A binder for this site on a putative quinol monooxygenase from Solirubrobacterales has to cover a mixed surface, where aromatic, aliphatic and proline side chains lie among charged residues and exposed backbone. The chemical problem is to bury the nonpolar parts without stranding polar groups away from water. All structures and outcomes here are computed, so better and worse refer to predictions and never to measured binding.

The target sequence: MTPSAQVVVTAIVNVKPEARDEALAALTTGIEGTHGEEGCIAYALHEDTNQPARFVIVEKWATQAALEAHGQADHLKAMFAVVGPLLTEPPTIVFTQPLPVGDEDKSTI

The starting nanobody: QVQLVESGGGLVQAGGSLRLSCAASGSIRGIVIEGWYRQAPGKQRELVAAILFFGILMYADSVKGRFTLSRDNAKNTVYLQMNSLKPEDTAVYYCNVKDGKEYWGQGTQVTVSS

Folding the sequences together gives this model.
Amino acid sequence: MTPSAQVVVTAIVNVKPEARDEALAALTTGIEGTHGEEGCIAYALHEDTNQPARFVIVEKWATQAALEAHGQADHLKAMFAVVGPLLTEPPTIVFTQPLPVGDEDKSTI
Amino acid sequence: QVQLVESGGGLVQAGGSLRLSCAASGSIRGIVIEGWYRQAPGKQRELVAAILFFGILMYADSVKGRFTLSRDNAKNTVYLQMNSLKPEDTAVYYCNVKDGKEYWGQGTQVTVSS
């Protein structure tokens, strides 16, 4: 049996600086919904310390199917309806698989 | 693999209109962002408009209210309707698709004379 591999995603969301707080509120609501999704192991919001309103979301999903279901979620759609007009550029989304090298306790997230 | 073919560019007087088309062929996978970028001589390529996830539309501030992005799913084609054109809109316009990979068309010239 070959179970689906976990998927780690990094998303970069660049928001107009003047819209930071509006975007953050919408992101917060969308993320709260995302934390309730089956297969969401982690979905963690970060902000670039040198560039306000440049957000980074680090995600971990139990399976590819869980990630795909997330891509259809109503709370994600609602979040992007608010955040989309506030962006300076389209989001950057990087889909990754773990490459656990070095210390086992420090090489996965 | 996706191939993108832009059309609809040309020469137009200020205040005029053009409609750009981007026809996509080949396989598109997963979550897709589709859009238009432009580059004037000596300048960096800049976003003009994009269709984000769930069909959410995004426009650069400089084109809001003048440009309209739409999609014909049956033709697998994205349109950029450009109204009230200004000389500052003069650039090569590039179609772009992101589906995990990134694809660019060869570009179509738009020239707006004053």

Numbering runs sequentially along each chain and follows no antibody scheme. At the start, the binder's Phe53, Phe54 and Ile56 in CDR2 gather around target Phe80, while its Ile33, Leu47, Leu52 and Met58 meet target Pro90. Each design is made from, and compared with, the best so far, called the incumbent.

## Design 1

With valine in place of Ile33, glutamine in place of Leu52 and lysine in place of Phe54, the modelled interface deteriorates sharply. The original residues cover target Pro90, Pro91 and a helical patch of Gly71, Leu76, Lys77 and Phe80. The variant cannot be placed reliably, plausibly because polar groups suit these surfaces poorly.

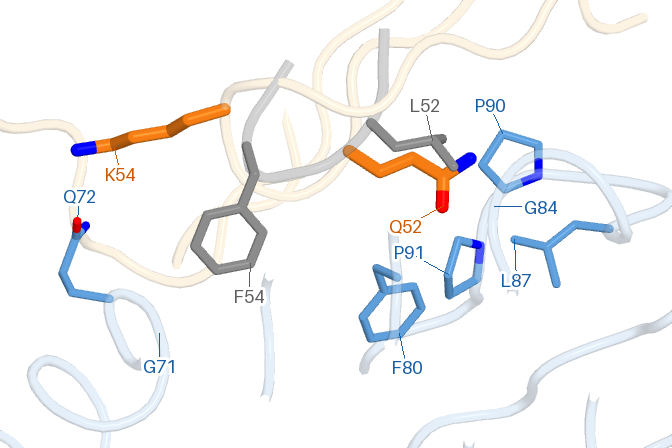
Glutamine in place of Leu52 and lysine in place of Phe54 near target Phe80 and Pro90, with old side chains gray, new ones orange and target residues blue. In every panel, a dashed line is a polar contact in that particular model; the discussion ignores those that don't recur across predictions.

## Design 2

Valine in place of Ile33 and serine in place of Phe54 score far below the incumbent. No dependable binding mode emerges. Both changes remove hydrocarbon, and serine is probably too small to span target Leu76, Lys77 and Phe80 as the ring does.

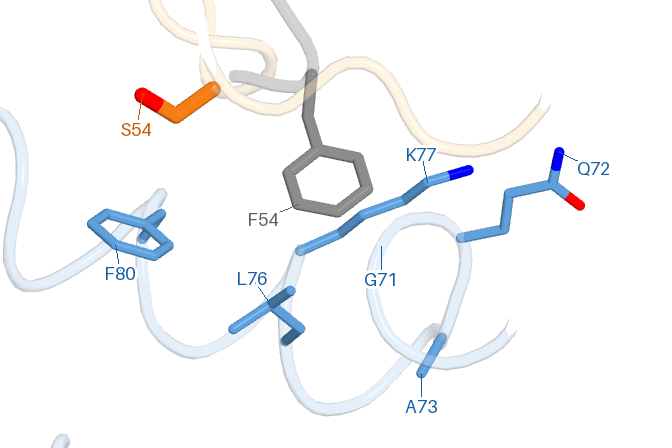
Serine in place of Phe54, with target Leu76, Lys77 and Phe80.

## Design 3

Tyrosine in place of Ile33, together with valine in place of Met58, is disfavored by the calculation. Flexible methionine follows the target loop from Leu87 to Pro90, a reach that short, branched valine may lack. The variant's placement is uncertain, and either change could be responsible.

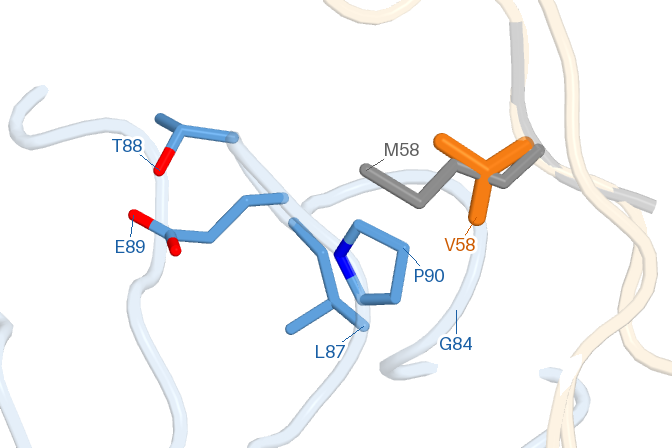
Valine in place of Met58, laid onto the earlier pose beside target Leu87 through Pro90.

## Design 4

This design puts histidine in place of Phe53, tyrosine in place of Ile56, alanine in place of Asp99 and leucine in place of Gly100. The modelled interface improves, and this becomes the incumbent.

His53 trades contact with target Phe80 and Ile93 for a hydrogen bond to the Gly71 backbone. Tyr56 shifts from target Phe80 and Ala81 to Gly84 and Pro85, hydrogen bonding to the Gly84 backbone. In CDR3, neither old residue holds a steady contact, whereas Leu100 reaches target Gln64 and Phe95, and Ala99 grazes Phe95. Binder Arg29 also gains a salt bridge to target Glu68, and Val32 meets target Ile93. Broader coverage may explain the gain, but no single change can be credited.

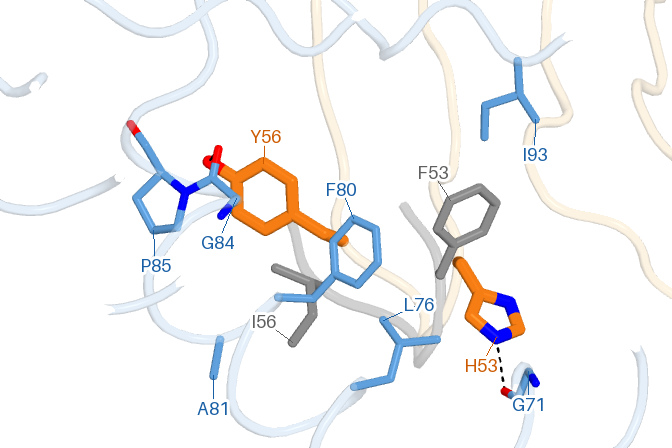
Histidine in place of Phe53 and tyrosine in place of Ile56, with target Gly71, Phe80, Gly84 and Pro85.

## Design 5

Valine in place of Ile33 and leucine in place of Phe54 underperform badly in silico. The model finds no trustworthy arrangement, although both replacements are nonpolar. Hydrophobicity alone seems insufficient against target Pro91 or the patch around Phe80, where size and shape may also matter.

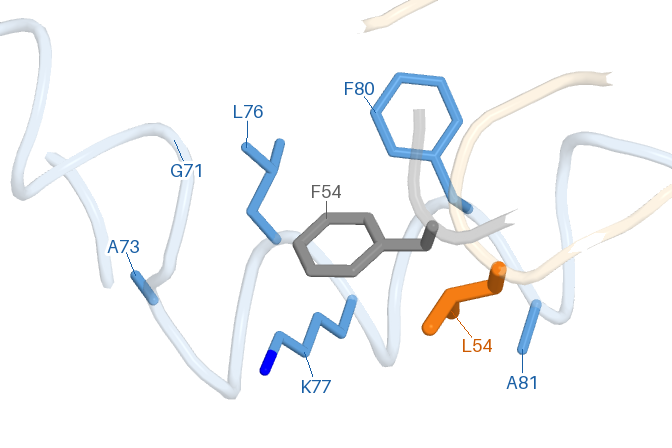
Leucine in place of Phe54, facing target Leu76, Lys77 and Phe80.

## Design 6

Leucine in place of Gly30, in CDR1, is expected to enhance affinity and is carried forward. Glycine has no steady contact, while leucine settles against target Gln64, Leu67, Glu68 and Phe95. This lone change earns the credit, probably by burying the hydrophobic surface where the target's helix meets a strand.

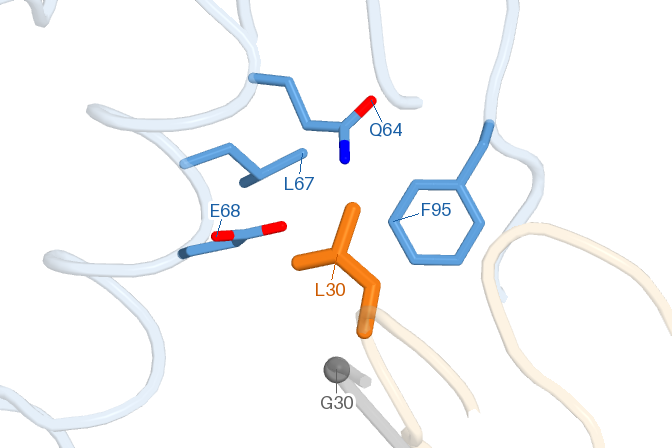
Leucine in place of Gly30, among target Gln64, Leu67, Glu68 and Phe95.

## Design 7

Lysine in place of Ile33, aspartate in place of Leu52, tryptophan in place of Phe54 and serine in place of Tyr56 are strongly disfavored by the calculation. The pose is unresolved. Charges replace the hydrocarbon covering target Pro90 and Pro91, likely at a cost in lost hydration, and serine lacks the ring that lies over Gly84 and Pro85.

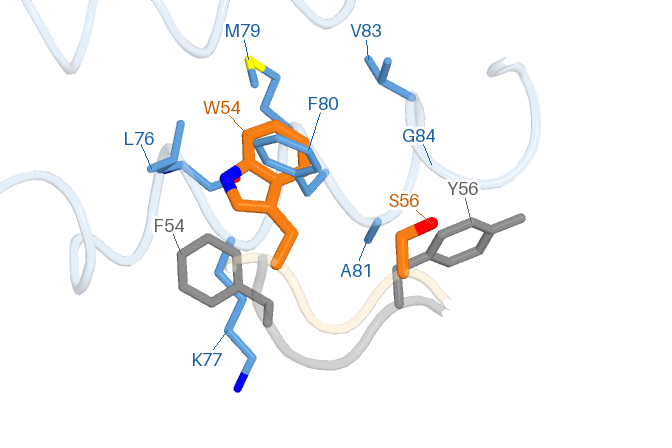
Tryptophan in place of Phe54 and serine in place of Tyr56, laid onto the earlier pose near target Lys77, Phe80 and Gly84.

## Design 8

Proline in place of His53 and glycine in place of Lys101 leave the modelled interface about level, and the incumbent stays. In the incumbent, His53 now only brushes target Gly71 and Phe80. Proline sits more firmly against Phe80, without evident benefit. Binder position 101 has no lasting contact either way.

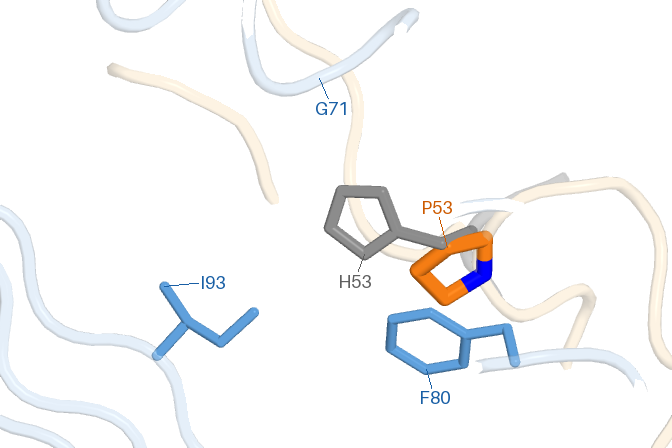
Proline in place of His53, with target Gly71, Phe80 and Ile93.

## Design 9

Serine in place of Arg29, proline in place of His53 and glycine in place of Lys101 together score about the same as the incumbent and are not kept. Proline again meets target Phe80. Serine gives up the salt bridge to target Glu68 and merely skims Gln64, suggesting that the ion pair contributes little.

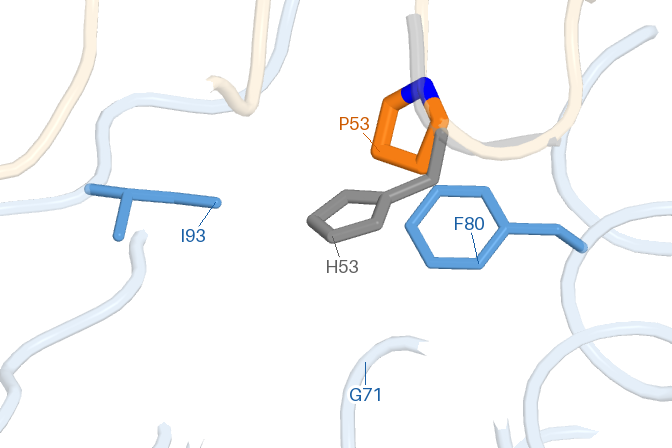
Proline in place of His53, near target Gly71, Phe80 and Ile93.

## Design 10

Methionine in place of Phe54 and isoleucine in place of Met58 are expected to reduce affinity greatly. Met54 keeps target Lys77 and Phe80 but loses Gln72 and Leu76. Ile58 keeps target Pro90 but loses Leu87 and Glu89, and binder Leu52 slips off Pro90. The likely cause is thinner coverage of both helix and loop.

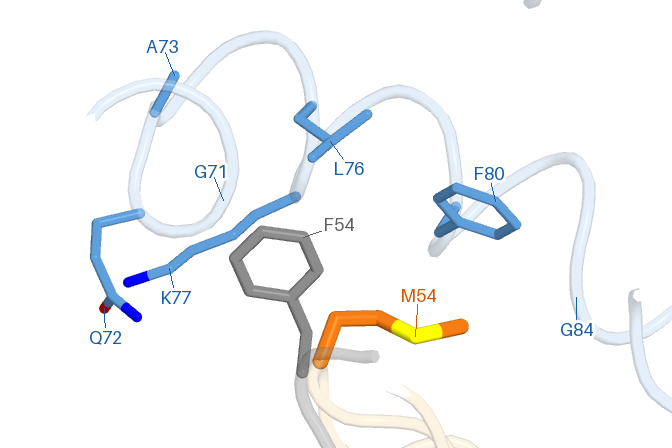
Methionine in place of Phe54, with target Gln72, Leu76, Lys77 and Phe80.

## Design 11

On its own, serine in place of Arg29 makes no appreciable difference in silico, so arginine stays. The salt bridge to target Glu68 gives way to glancing contact with Gln64 and Glu68. Water may compete well enough for these charges that pairing them gains little.

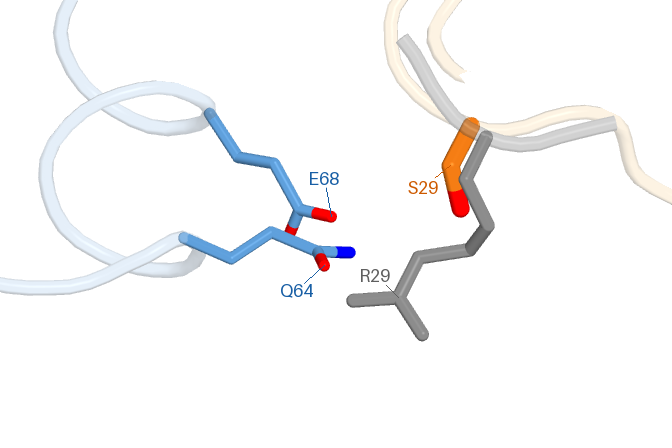
Serine in place of Arg29, beside target Gln64 and Glu68.

## Design 12

Valine in place of each of Arg29, Met58 and Leu100, with tyrosine in place of Phe54, scores far below the incumbent. No reliable complex is predicted. Shorter side chains may fall short of target Leu87 and Phe95, and the added hydroxyl may fit poorly near Leu76, but these effects cannot be separated.

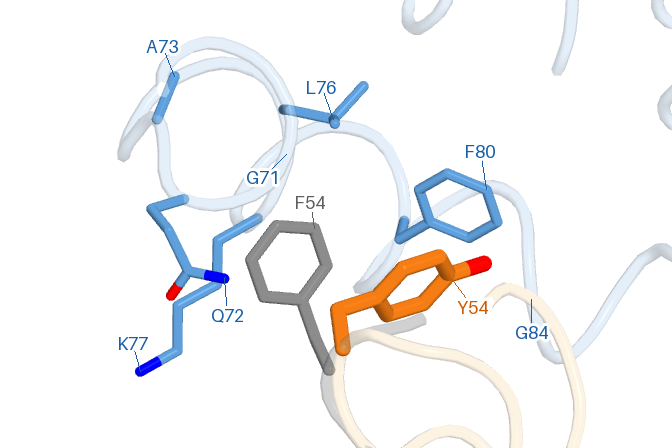
Tyrosine in place of Phe54, laid onto the earlier pose near target Leu76, Lys77 and Phe80.

## Design 13

Phenylalanine in place of Ile33 and proline in place of His53 outperform the incumbent in silico, and both are kept. Isoleucine touches target Pro90 and Pro91, whereas phenylalanine meets only Pro90. Pro53 firms up the contact with target Phe80.

Aromatic rings often stack well on proline, and Pro53 is neutral in designs 8 and 9, so Phe33 is the likelier contributor, though it is not tested alone. Tyr33 in design 3 may suffer from its hydroxyl or from the accompanying Val58.

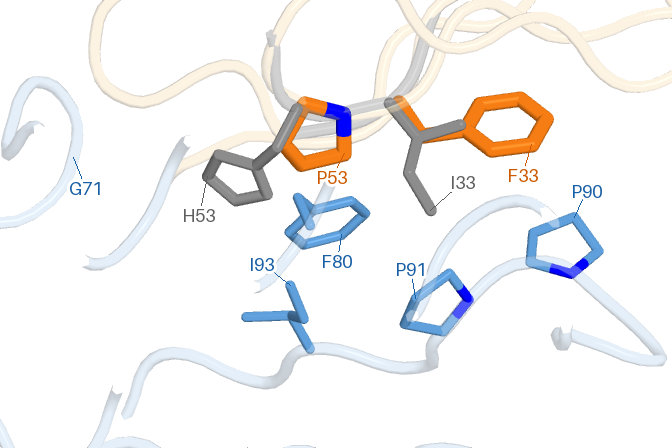
Phenylalanine in place of Ile33 and proline in place of His53, with target Phe80, Pro90 and Pro91.

## Design 14

With isoleucine in place of Phe54 and glutamine in place of Tyr56, the modelled interface deteriorates steeply. Ile54 retains target Lys77 and Phe80 but misses Leu76. Gln56 still touches target Gly84, but loses Pro85 and the backbone hydrogen bond. Neither appears to reproduce the coverage of a flat ring.

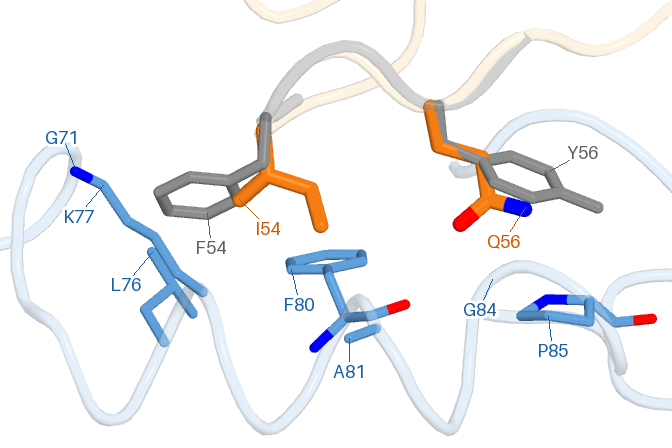
Isoleucine in place of Phe54 and glutamine in place of Tyr56, with target Leu76, Phe80, Gly84 and Pro85.

## Design 15

Asparagine in place of Arg29, alanine in place of Phe33, threonine in place of Phe54 and glutamate in place of Tyr56 are heavily disfavored by the calculation. The binder's position is left uncertain. Removing the rings that cover target Pro90, Phe80 and Pro85 probably matters more than losing the salt bridge.

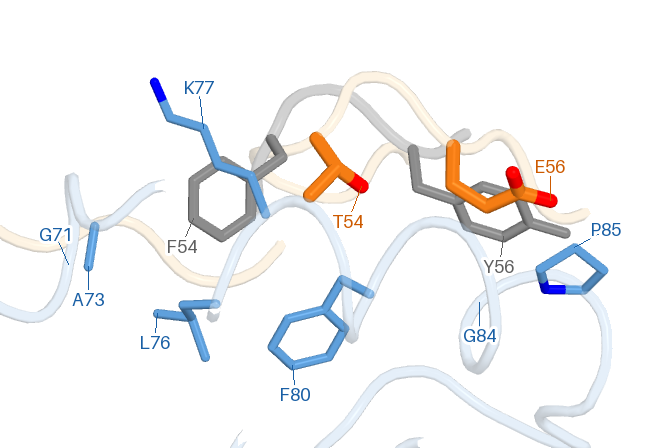
Threonine in place of Phe54 and glutamate in place of Tyr56, near target Leu76, Phe80, Gly84 and Pro85.

## Design 16

Serine in place of both Leu30 and Ala99 is expected to reduce affinity. Ser30 abandons target Gln64, Leu67 and Phe95 and only grazes Glu68. Ser99, like alanine, hardly reaches target Phe95. This points to the loss of leucine, in agreement with design 6.

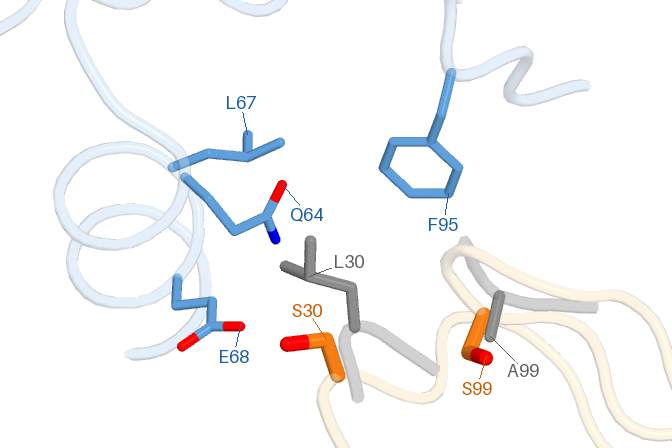
Serine in place of Leu30 and Ala99, with target Gln64, Leu67, Glu68 and Phe95.

## Design 17

Tryptophan in place of both Phe54 and Ala99 underperforms by a wide margin in silico. The prediction settles on no credible pose. A bulky indole could crowd target Leu76 and Phe80 from position 54, or Phe95 from position 99, but the contacts cannot say which.

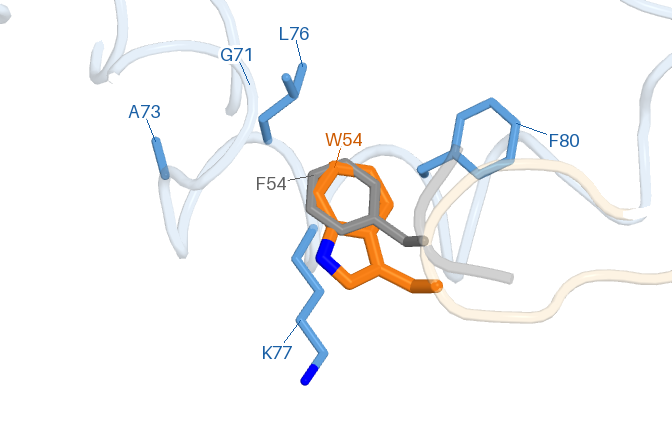
Tryptophan in place of Phe54, by target Leu76, Lys77 and Phe80.

## Design 18

Isoleucine in place of both Leu30 and Leu100, phenylalanine in place of Leu52 and alanine in place of Tyr56 score far below the incumbent. Ile30 loses target Gln64, Ile100 gains it, and Phe52 adds target Leu87 to the two prolines. Ala56 loses target Gly84, Pro85 and the hydrogen bond, retaining only a faint contact with Phe80. That is the clearest loss and the leading suspect, though it is not isolated.

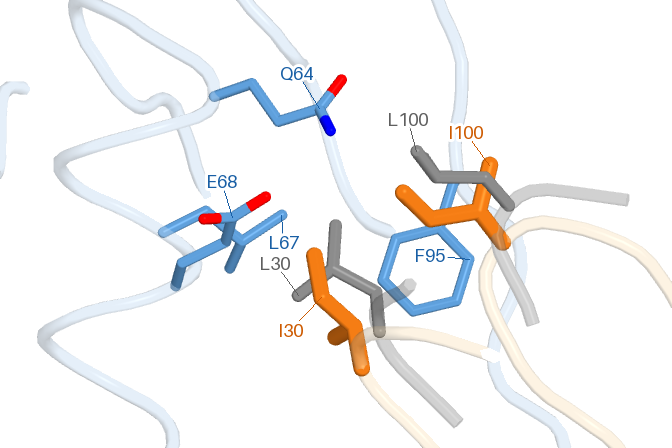
Isoleucine in place of Leu30 and Leu100, with target Gln64, Leu67, Glu68 and Phe95.

## Design 19

Valine in place of Ile31, leucine in place of Pro53 and aspartate in place of Gly55 are favored by the calculation and carried forward. Leu53 contacts target Phe80, as proline does, and binder positions 31 and 55 have no steady contact before or after. Binder Leu52 and Tyr56 now also meet Phe80, while Leu52 leaves target Pro91. CDR2 may close more snugly around Phe80, but the contacts do not identify the responsible change.

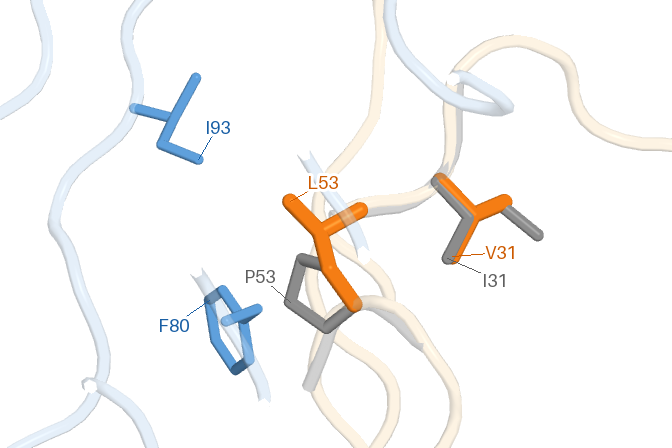
Leucine in place of Pro53 and valine in place of Ile31, with target Phe80 and Ile93.

## What the predictions favor

Design 19 is the overall best, scoring far above the starting nanobody with a confidently predicted interface.

Its sequence: QVQLVESGGGLVQAGGSLRLSCAASGSIRLVVFEGWYRQAPGKQRELVAAILLFDYLMYADSVKGRFTLSRDNAKNTVYLQMNSLKPEDTAVYYCNVKALKEYWGQGTQVTVSS

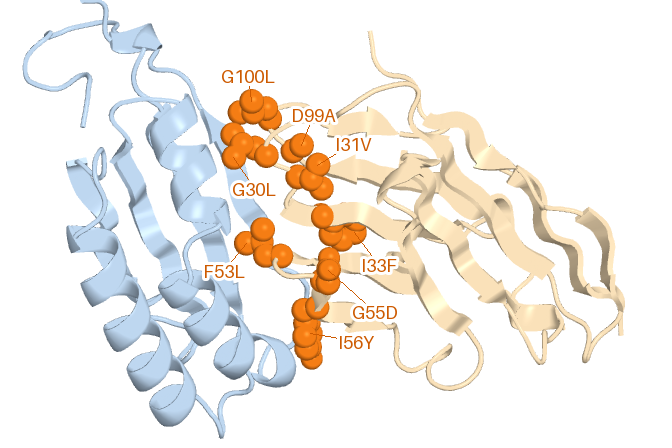
The final complex, with the target pale blue, the binder pale orange and side chains that differ from the start as orange spheres.

The predictions favor well-fitted hydrophobic coverage of three target regions. Around target Phe80, they favor phenylalanine at binder position 54, reaching Leu76 and Lys77, and tyrosine at 56, covering Gly84 and Pro85 with a backbone hydrogen bond. Every design that replaces either ring fares far worse, although always alongside other changes. Position 53 is more tolerant and ends as leucine.

At target Pro90, the favored set is the binder's Phe33, Leu47 and Leu52, with Met58 extending to target Leu87. At target Leu67 and Phe95, binder Leu30 has the most direct support, with Val32 and Leu100 also covering Phe95. The salt bridge from binder Arg29 to target Glu68 appears optional.

The calculations argue against charges over the prolines, branched replacements for Met58, small side chains at 30 or 56, and even conservative substitutes for Phe54.